Mutating a minibinder against a Fonsecaea EthD domain

Target, an EthD domain-containing protein from Fonsecaea: MAQQHAVKLILFFKRKPGISPVEFEDYYEKNHVPLIEQLFPSCIQRYTRNYIQQESAIEGRAGGSDEAFSDVMTEVWFETEADFADFQHRLADPAIQGPLFADEANFIDRSTIKFYVVREKSSQYKG

Starting binder, 71 residues: GELERLQRAKEAFEPINKALYHAIIRAEKEGSEEALRLAKELQPKEDAAYFITFTLFVMKYRARKRIEAAQ

Co-folded model of the target and the binder:
Amino acid sequence: MAQQHAVKLILFFKRKPGISPVEFEDYYEKNHVPLIEQLFPSCIQRYTRNYIQQESAIEGRAGGSDEAFSDVMTEVWFETEADFADFQHRLADPAIQGPLFADEANFIDRSTIKFYVVREKSSQYKG
Amino acid sequence: GELERLQRAKEAFEPINKALYHAIIRAEKEGSEEALRLAKELQPKEDAAYFITFTLFVMKYRARKRIEAAQ
């Protein structure tokens, strides 16, 4: 049975200029993810990072002519509207915003961030 | 209505945020003492513009939910 959620966010963004994709993923997983867990200890239902493999992208082929539109697609689920409201409330708190924004600046090109609220639908095929 | 006003505000602030970010990155690449001092001065302005953009996103979400609840 699929887990229920009230709100799902999808984020796309590129790495900060001057770091490699390997450095980006390493930083995100080892530094930013633990920080998110510390800053939002109870309101996030599920949190995933999907690192875009540039060689597999139809638009951005190996050979170096085009930059991929994003380096990652991040997903955040909230079980209830109250959990999402708690997330929003915490982002307004300087004690949370300060460390969060400082850490984003270490590895994210913040000019590229795109946010979406989505309605997730799923099918189960094998199981 | 409210969603249109919020979208216009977002469109006004996005270029400001991007320009601030790009000025910071350009200064960091230059790397002189003056350039690095400029980057430090711009960082709080850029953080503020970035937070305003996120705040507008949240306000649009809340406005949408209110409209849906009224239908």

The site spans target helices, strands and loops. It includes a hydrophobic stretch (Leu9, Phe84, Leu91, Phe101, Phe115, Val117) and charged residues (Lys16, Glu81, Glu104, Arg110). The binder's second helix lies along the hydrophobic stretch, while its first meets the loops and Ser111. All structures and binding effects here are computed, not measured. Each mutant alters the running best, initially the starting binder, and is compared with it.

Any binding penalty from Glu28→Asp + Phe51→Trp? Prediction: yes, a penalty. In the first helix, the shorter Asp28 loses the salt bridge to target Lys16. In the second, Trp51 keeps phenylalanine's contacts with target Leu91, Ala92, Gln97 and Phe101. The lost bridge is a plausible cause, but the mutations are not tested separately.

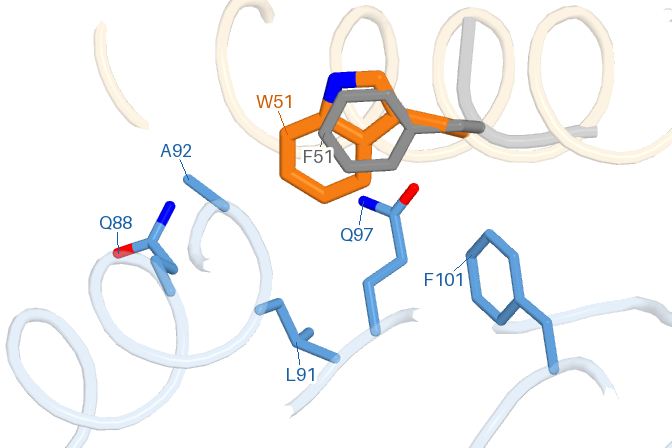
Phe51→Trp beside target Leu91, Ala92, Gln97 and Phe101, with the old side chain gray, the new orange and the target's residues blue. In every panel, a dashed line is a polar contact in that particular model; a bond that most other predictions lack is treated as absent in the text.

Does Glu28→Tyr loosen the binder's hold? Prediction: yes, greatly, and the complex can no longer be modelled reliably. Tyrosine has no negative charge to pair with target Lys16. Together with the aspartate result, this suggests that the position needs both charge and reach.

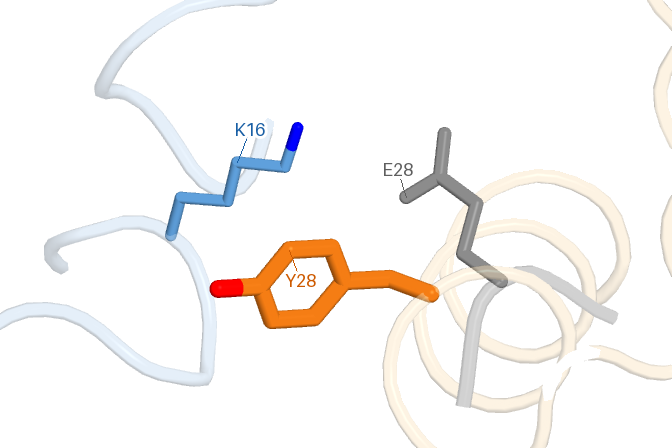
Glu28→Tyr near target Lys16, with the mutant overlaid on the earlier pose.

Gain, loss or no change from Tyr50→Phe + Phe54→Leu? Prediction: a large loss, with no dependable binding arrangement. In the running best, Tyr50 lies against target Phe101, Arg110 and Ile113 and hydrogen-bonds to Glu104, while Phe54 rests on target Leu91 and Phe115. The mutant removes a hydroxyl and an aromatic ring from the middle of the second helix, and either could matter.

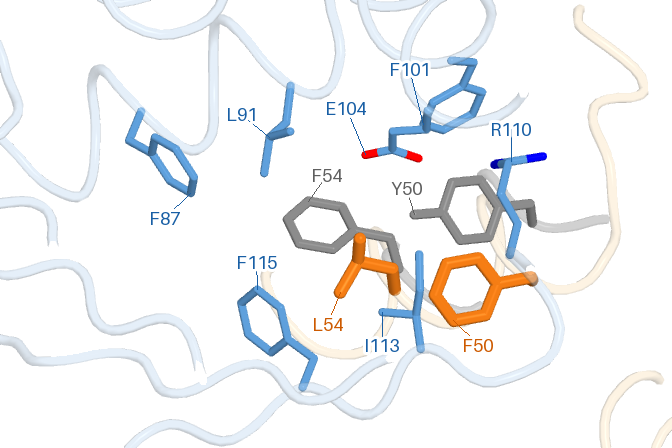
Tyr50→Phe + Phe54→Leu among target Leu91, Phe101, Glu104, Arg110, Ile113 and Phe115.

Verdict on Phe57→Tyr? Prediction: detrimental. Phe57 nestles against Leu9, Phe115 and Val117 on the target's strands, whereas tyrosine keeps only Phe115. This greasy patch probably accommodates a polar hydroxyl poorly.

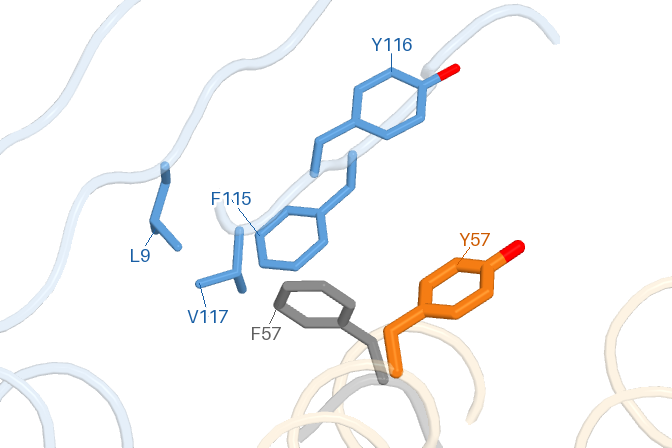
Phe57→Tyr beside target Leu9, Phe115, Tyr116 and Val117.

Weaker or stronger: the binder with Tyr21→Gln? Prediction: weaker. From the first helix, Tyr21 covers target Asp109 and Ser111, but glutamine reaches only Ser111. A broad ring seems to fit this surface better than a flexible amide.

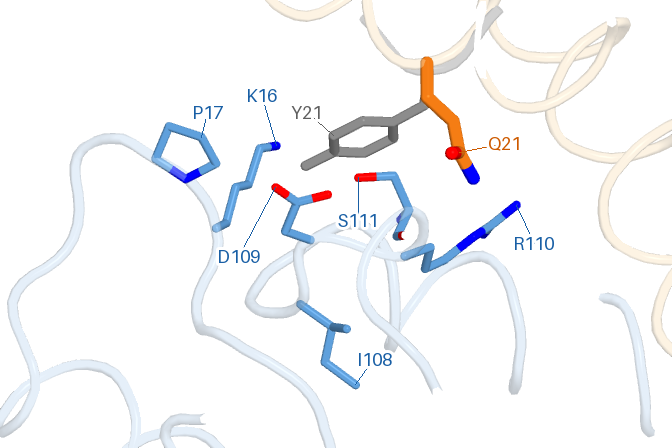
Tyr21→Gln near target Ile108, Asp109, Arg110 and Ser111.

Any binding penalty from Asp47→Ile? Prediction: yes, a large one, leaving the binder's placement uncertain. Asp47, in the second helix, touches target Phe101 and forms a salt bridge with target Arg110. Isoleucine might suit the aromatic neighbour, but it cannot balance the arginine's charge.

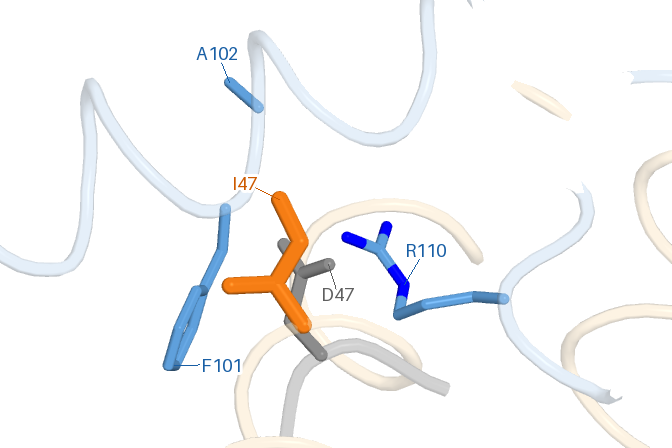
Asp47→Ile near target Phe101, Ala102 and Arg110.

Does Arg62→Tyr loosen the hold? Prediction: no, the hold becomes firmer. Late in the second helix, arginine's hydrogen bond to target Gln88 gives way to a ring lying against target Phe84. Aromatic packing may be worth more here than a flexible polar contact. Tyr62 joins the running best.

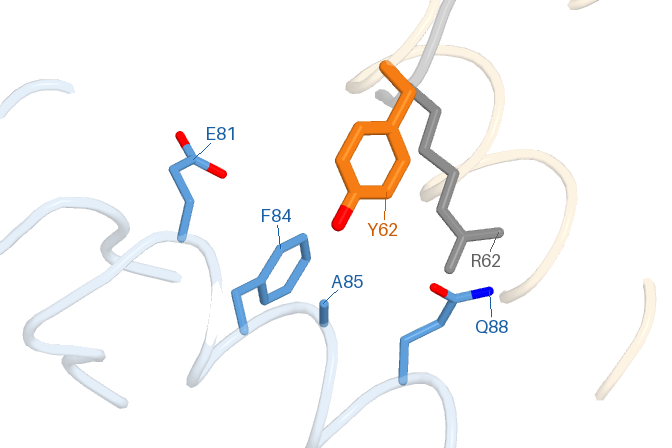
Arg62→Tyr beside target Glu81, Phe84, Ala85 and Gln88.

Gain, loss or no change from Ile25→Val + Tyr61→Phe? Prediction: a large loss. The smaller Val25 loses touch with target Pro17. Phe61 keeps target Phe84 and Val117 and adds Val7, but cannot hydrogen-bond to target Glu81. Elsewhere, binder Tyr21 gains a hydrogen bond to target Asp109, while binder Lys18 and Glu28 part from target Ser111 and Lys16. Both helices are affected, so neither mutation can be singled out.

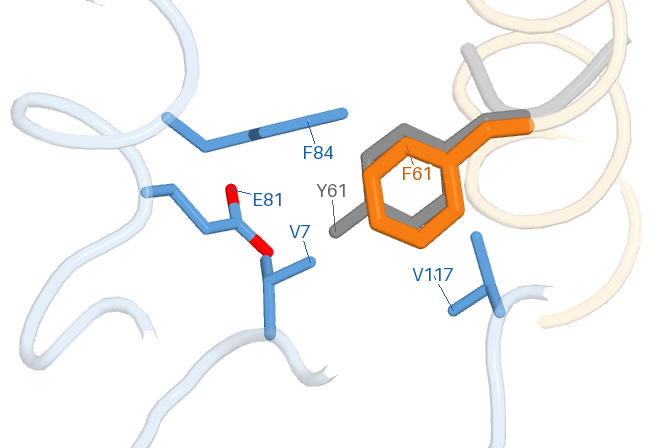
Tyr61→Phe among target Val7, Glu81, Phe84 and Val117.

Verdict on Asn17→His + Lys18→Ala? Prediction: beneficial. In the first helix, His17 settles against target Arg110, which asparagine only grazed, while Ala18 gives up most of lysine's contact with target Ser111. Histidine's flat ring may suit the arginine, and removing a positive charge nearby could also help. Both mutations are carried forward.

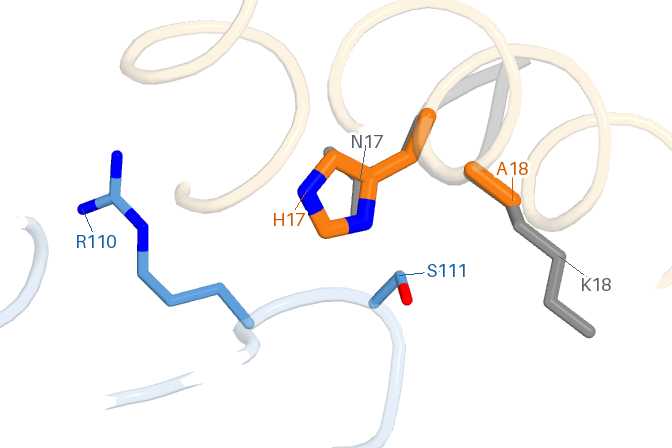
Asn17→His + Lys18→Ala beside target Arg110 and Ser111.

Weaker or stronger: the binder with Arg5→Glu? Prediction: much weaker, with no trustworthy model of the complex. Arg5, early in the first helix, has no lasting contact with the target, so contacts do not explain this result. The charge reversal might disturb the binder's own fold.

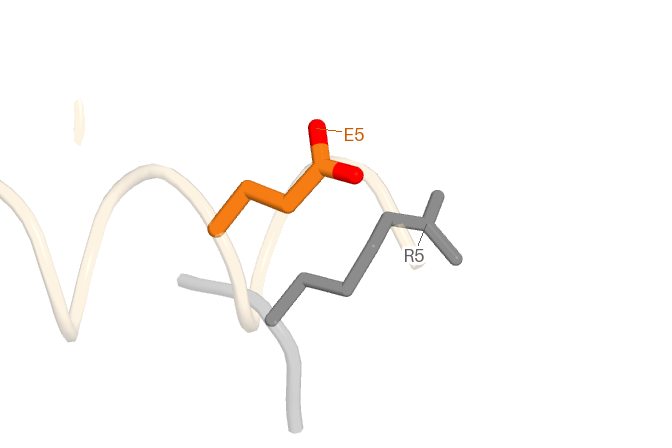
Arg5→Glu overlaid on the earlier pose, with no target residue close enough to draw.

Any binding penalty from His17→Asn + Tyr62→Arg? Prediction: yes, a penalty. Asn17 again only brushes target Arg110. In the running best, Tyr62 now both leans on and hydrogen-bonds to target Gln88, and arginine keeps just the hydrogen bond. This double reversal supports the two rings as a pair and shows that Ala18 alone does not match them.

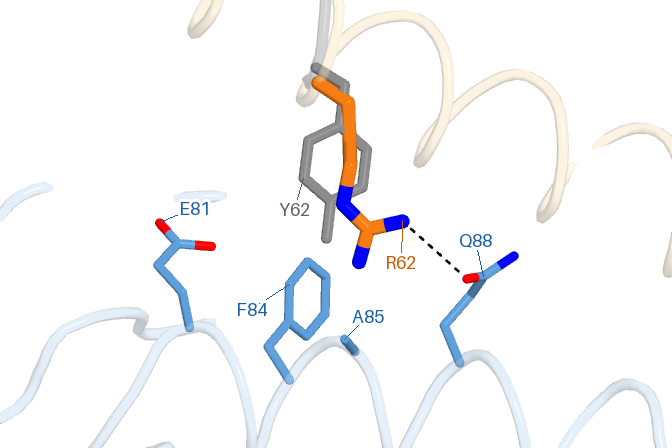
Tyr62→Arg near target Glu81, Phe84, Ala85 and Gln88.

Does Glu46→Gln loosen the hold? Prediction: yes, the hold is reduced. The second helix's salt bridge from this position to target Arg110 becomes a neutral hydrogen bond. The first helix also rearranges its contacts: Ala18, Tyr21 and His22 gain ones with target Arg110 or Ser111, while His17 leaves target Arg110 and Ile25 leaves target Lys16 and Pro17. The side chains are similar in size, so charge is the likely difference.

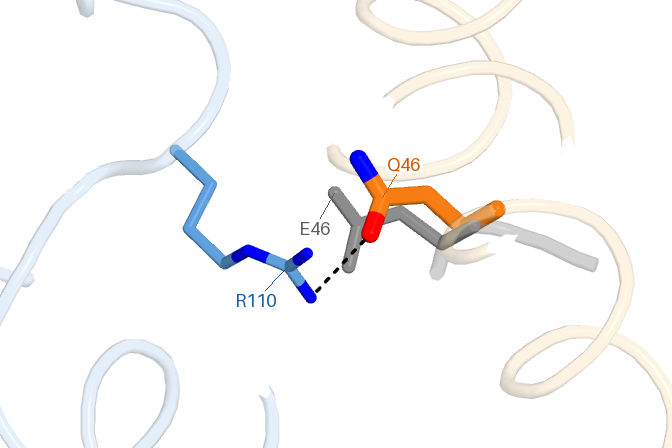
Glu46→Gln beside target Arg110.

Gain, loss or no change from Thr53→Ile? Prediction: gain. Neither residue contacts the target consistently, so the benefit appears indirect. Binder Tyr21 acquires a hydrogen bond to the backbone of target Ile108, perhaps because isoleucine improves packing within the binder. Ile53 joins the running best.

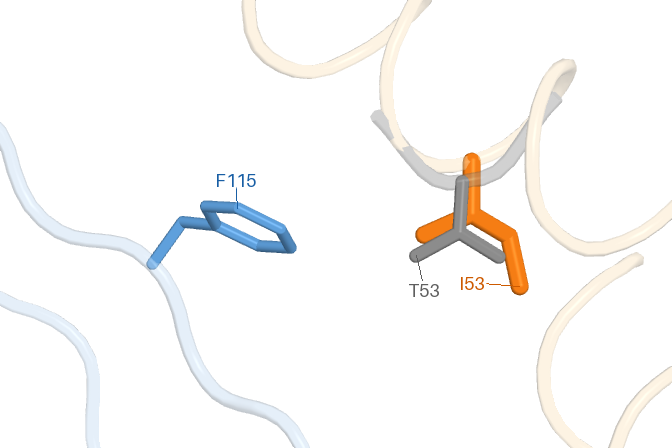
Thr53→Ile near target Phe115.

Verdict on Phe54→Lys? Prediction: highly detrimental, with no convincing bound position. A charged side chain replaces the ring that covers target Leu91 and Phe115, and burying that charge is probably costly. The earlier mutant carrying Leu54 also fared badly, though it changed Tyr50 too.

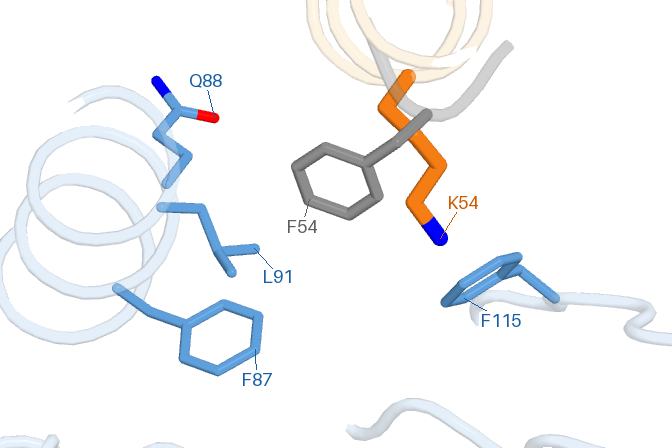
Phe54→Lys overlaid on the earlier pose, near target Phe87, Gln88, Leu91 and Phe115.

Weaker or stronger: the binder with His22→Ser + Asp47→Tyr? Prediction: much weaker, and how it would dock is unclear. His22 only skims target Ser111, whereas Asp47 pairs with target Arg110. Since isoleucine at 47 was very damaging by itself, the missing charge is the likelier cause, although Ser22 may contribute.

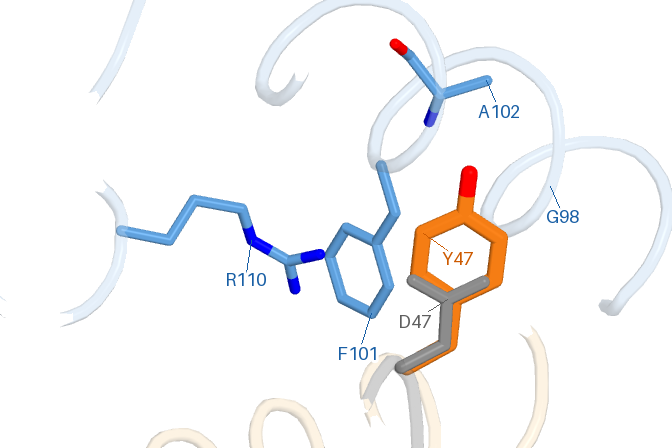
Asp47→Tyr near target Gly98, Phe101, Ala102 and Arg110.

Any binding penalty from His17→Gln + Tyr21→Phe? Prediction: yes, a large one, and the modelled interface becomes unreliable. The mutant removes both the ring beside target Arg110 and the hydroxyl that can bond to the backbone of target Ile108. Their shares of the loss cannot be separated.

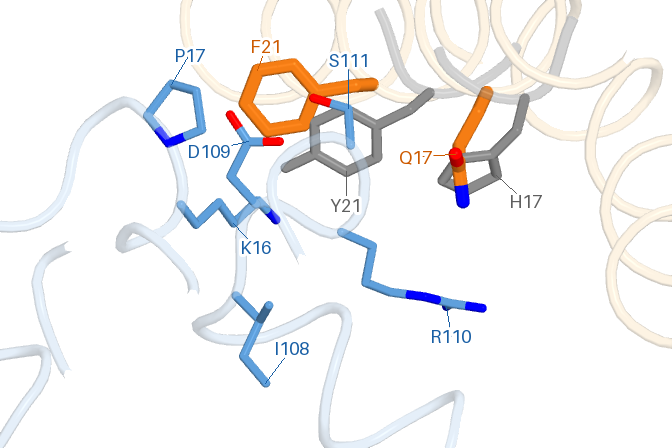
His17→Gln + Tyr21→Phe overlaid on the earlier pose, near target Ile108, Asp109, Arg110 and Ser111.

The best design overall carries Asn17→His + Lys18→Ala + Thr53→Ile + Arg62→Tyr. It is predicted to bind far better than the starting binder, and its interface is modelled with confidence.

Final binder: GELERLQRAKEAFEPIHAALYHAIIRAEKEGSEEALRLAKELQPKEDAAYFIIFTLFVMKYYARKRIEAAQ

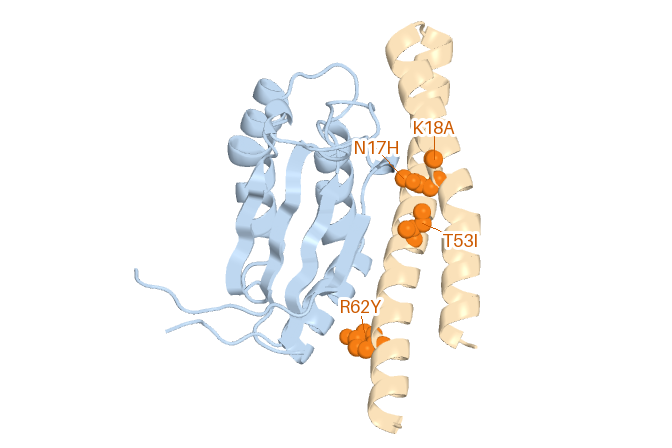
The final complex, with the target pale blue, the binder pale orange and the side chains that differ from the start as orange spheres.

The predictions favor an aromatic face on the binder's second helix. Phe51, Phe54 and Phe57 cover the target's hydrophobic stretch, and Tyr62 rests on target Gln88. Tyr50 and Tyr61 add hydrogen bonds to target Glu104 and Glu81, though their hydroxyls are only tested alongside other mutations. Binder Val58 against target Gln88 and binder Lys65 paired with target Glu81 persist untested.

Around that face, the predictions favor acids opposite the target's positive charges: Glu46 and Asp47 for Arg110, and the long Glu28 for Lys16. The first helix does best with Tyr21 and Ile25 against the target's loops and with His17 and Ala18 together. Away from direct contact, Ile53 and Arg5 are preferred. The changes to avoid are neutralizing those acids, putting charge at 54 or a hydroxyl at 57, stripping the tyrosines of their rings or hydroxyls, and reversing the charge at 5.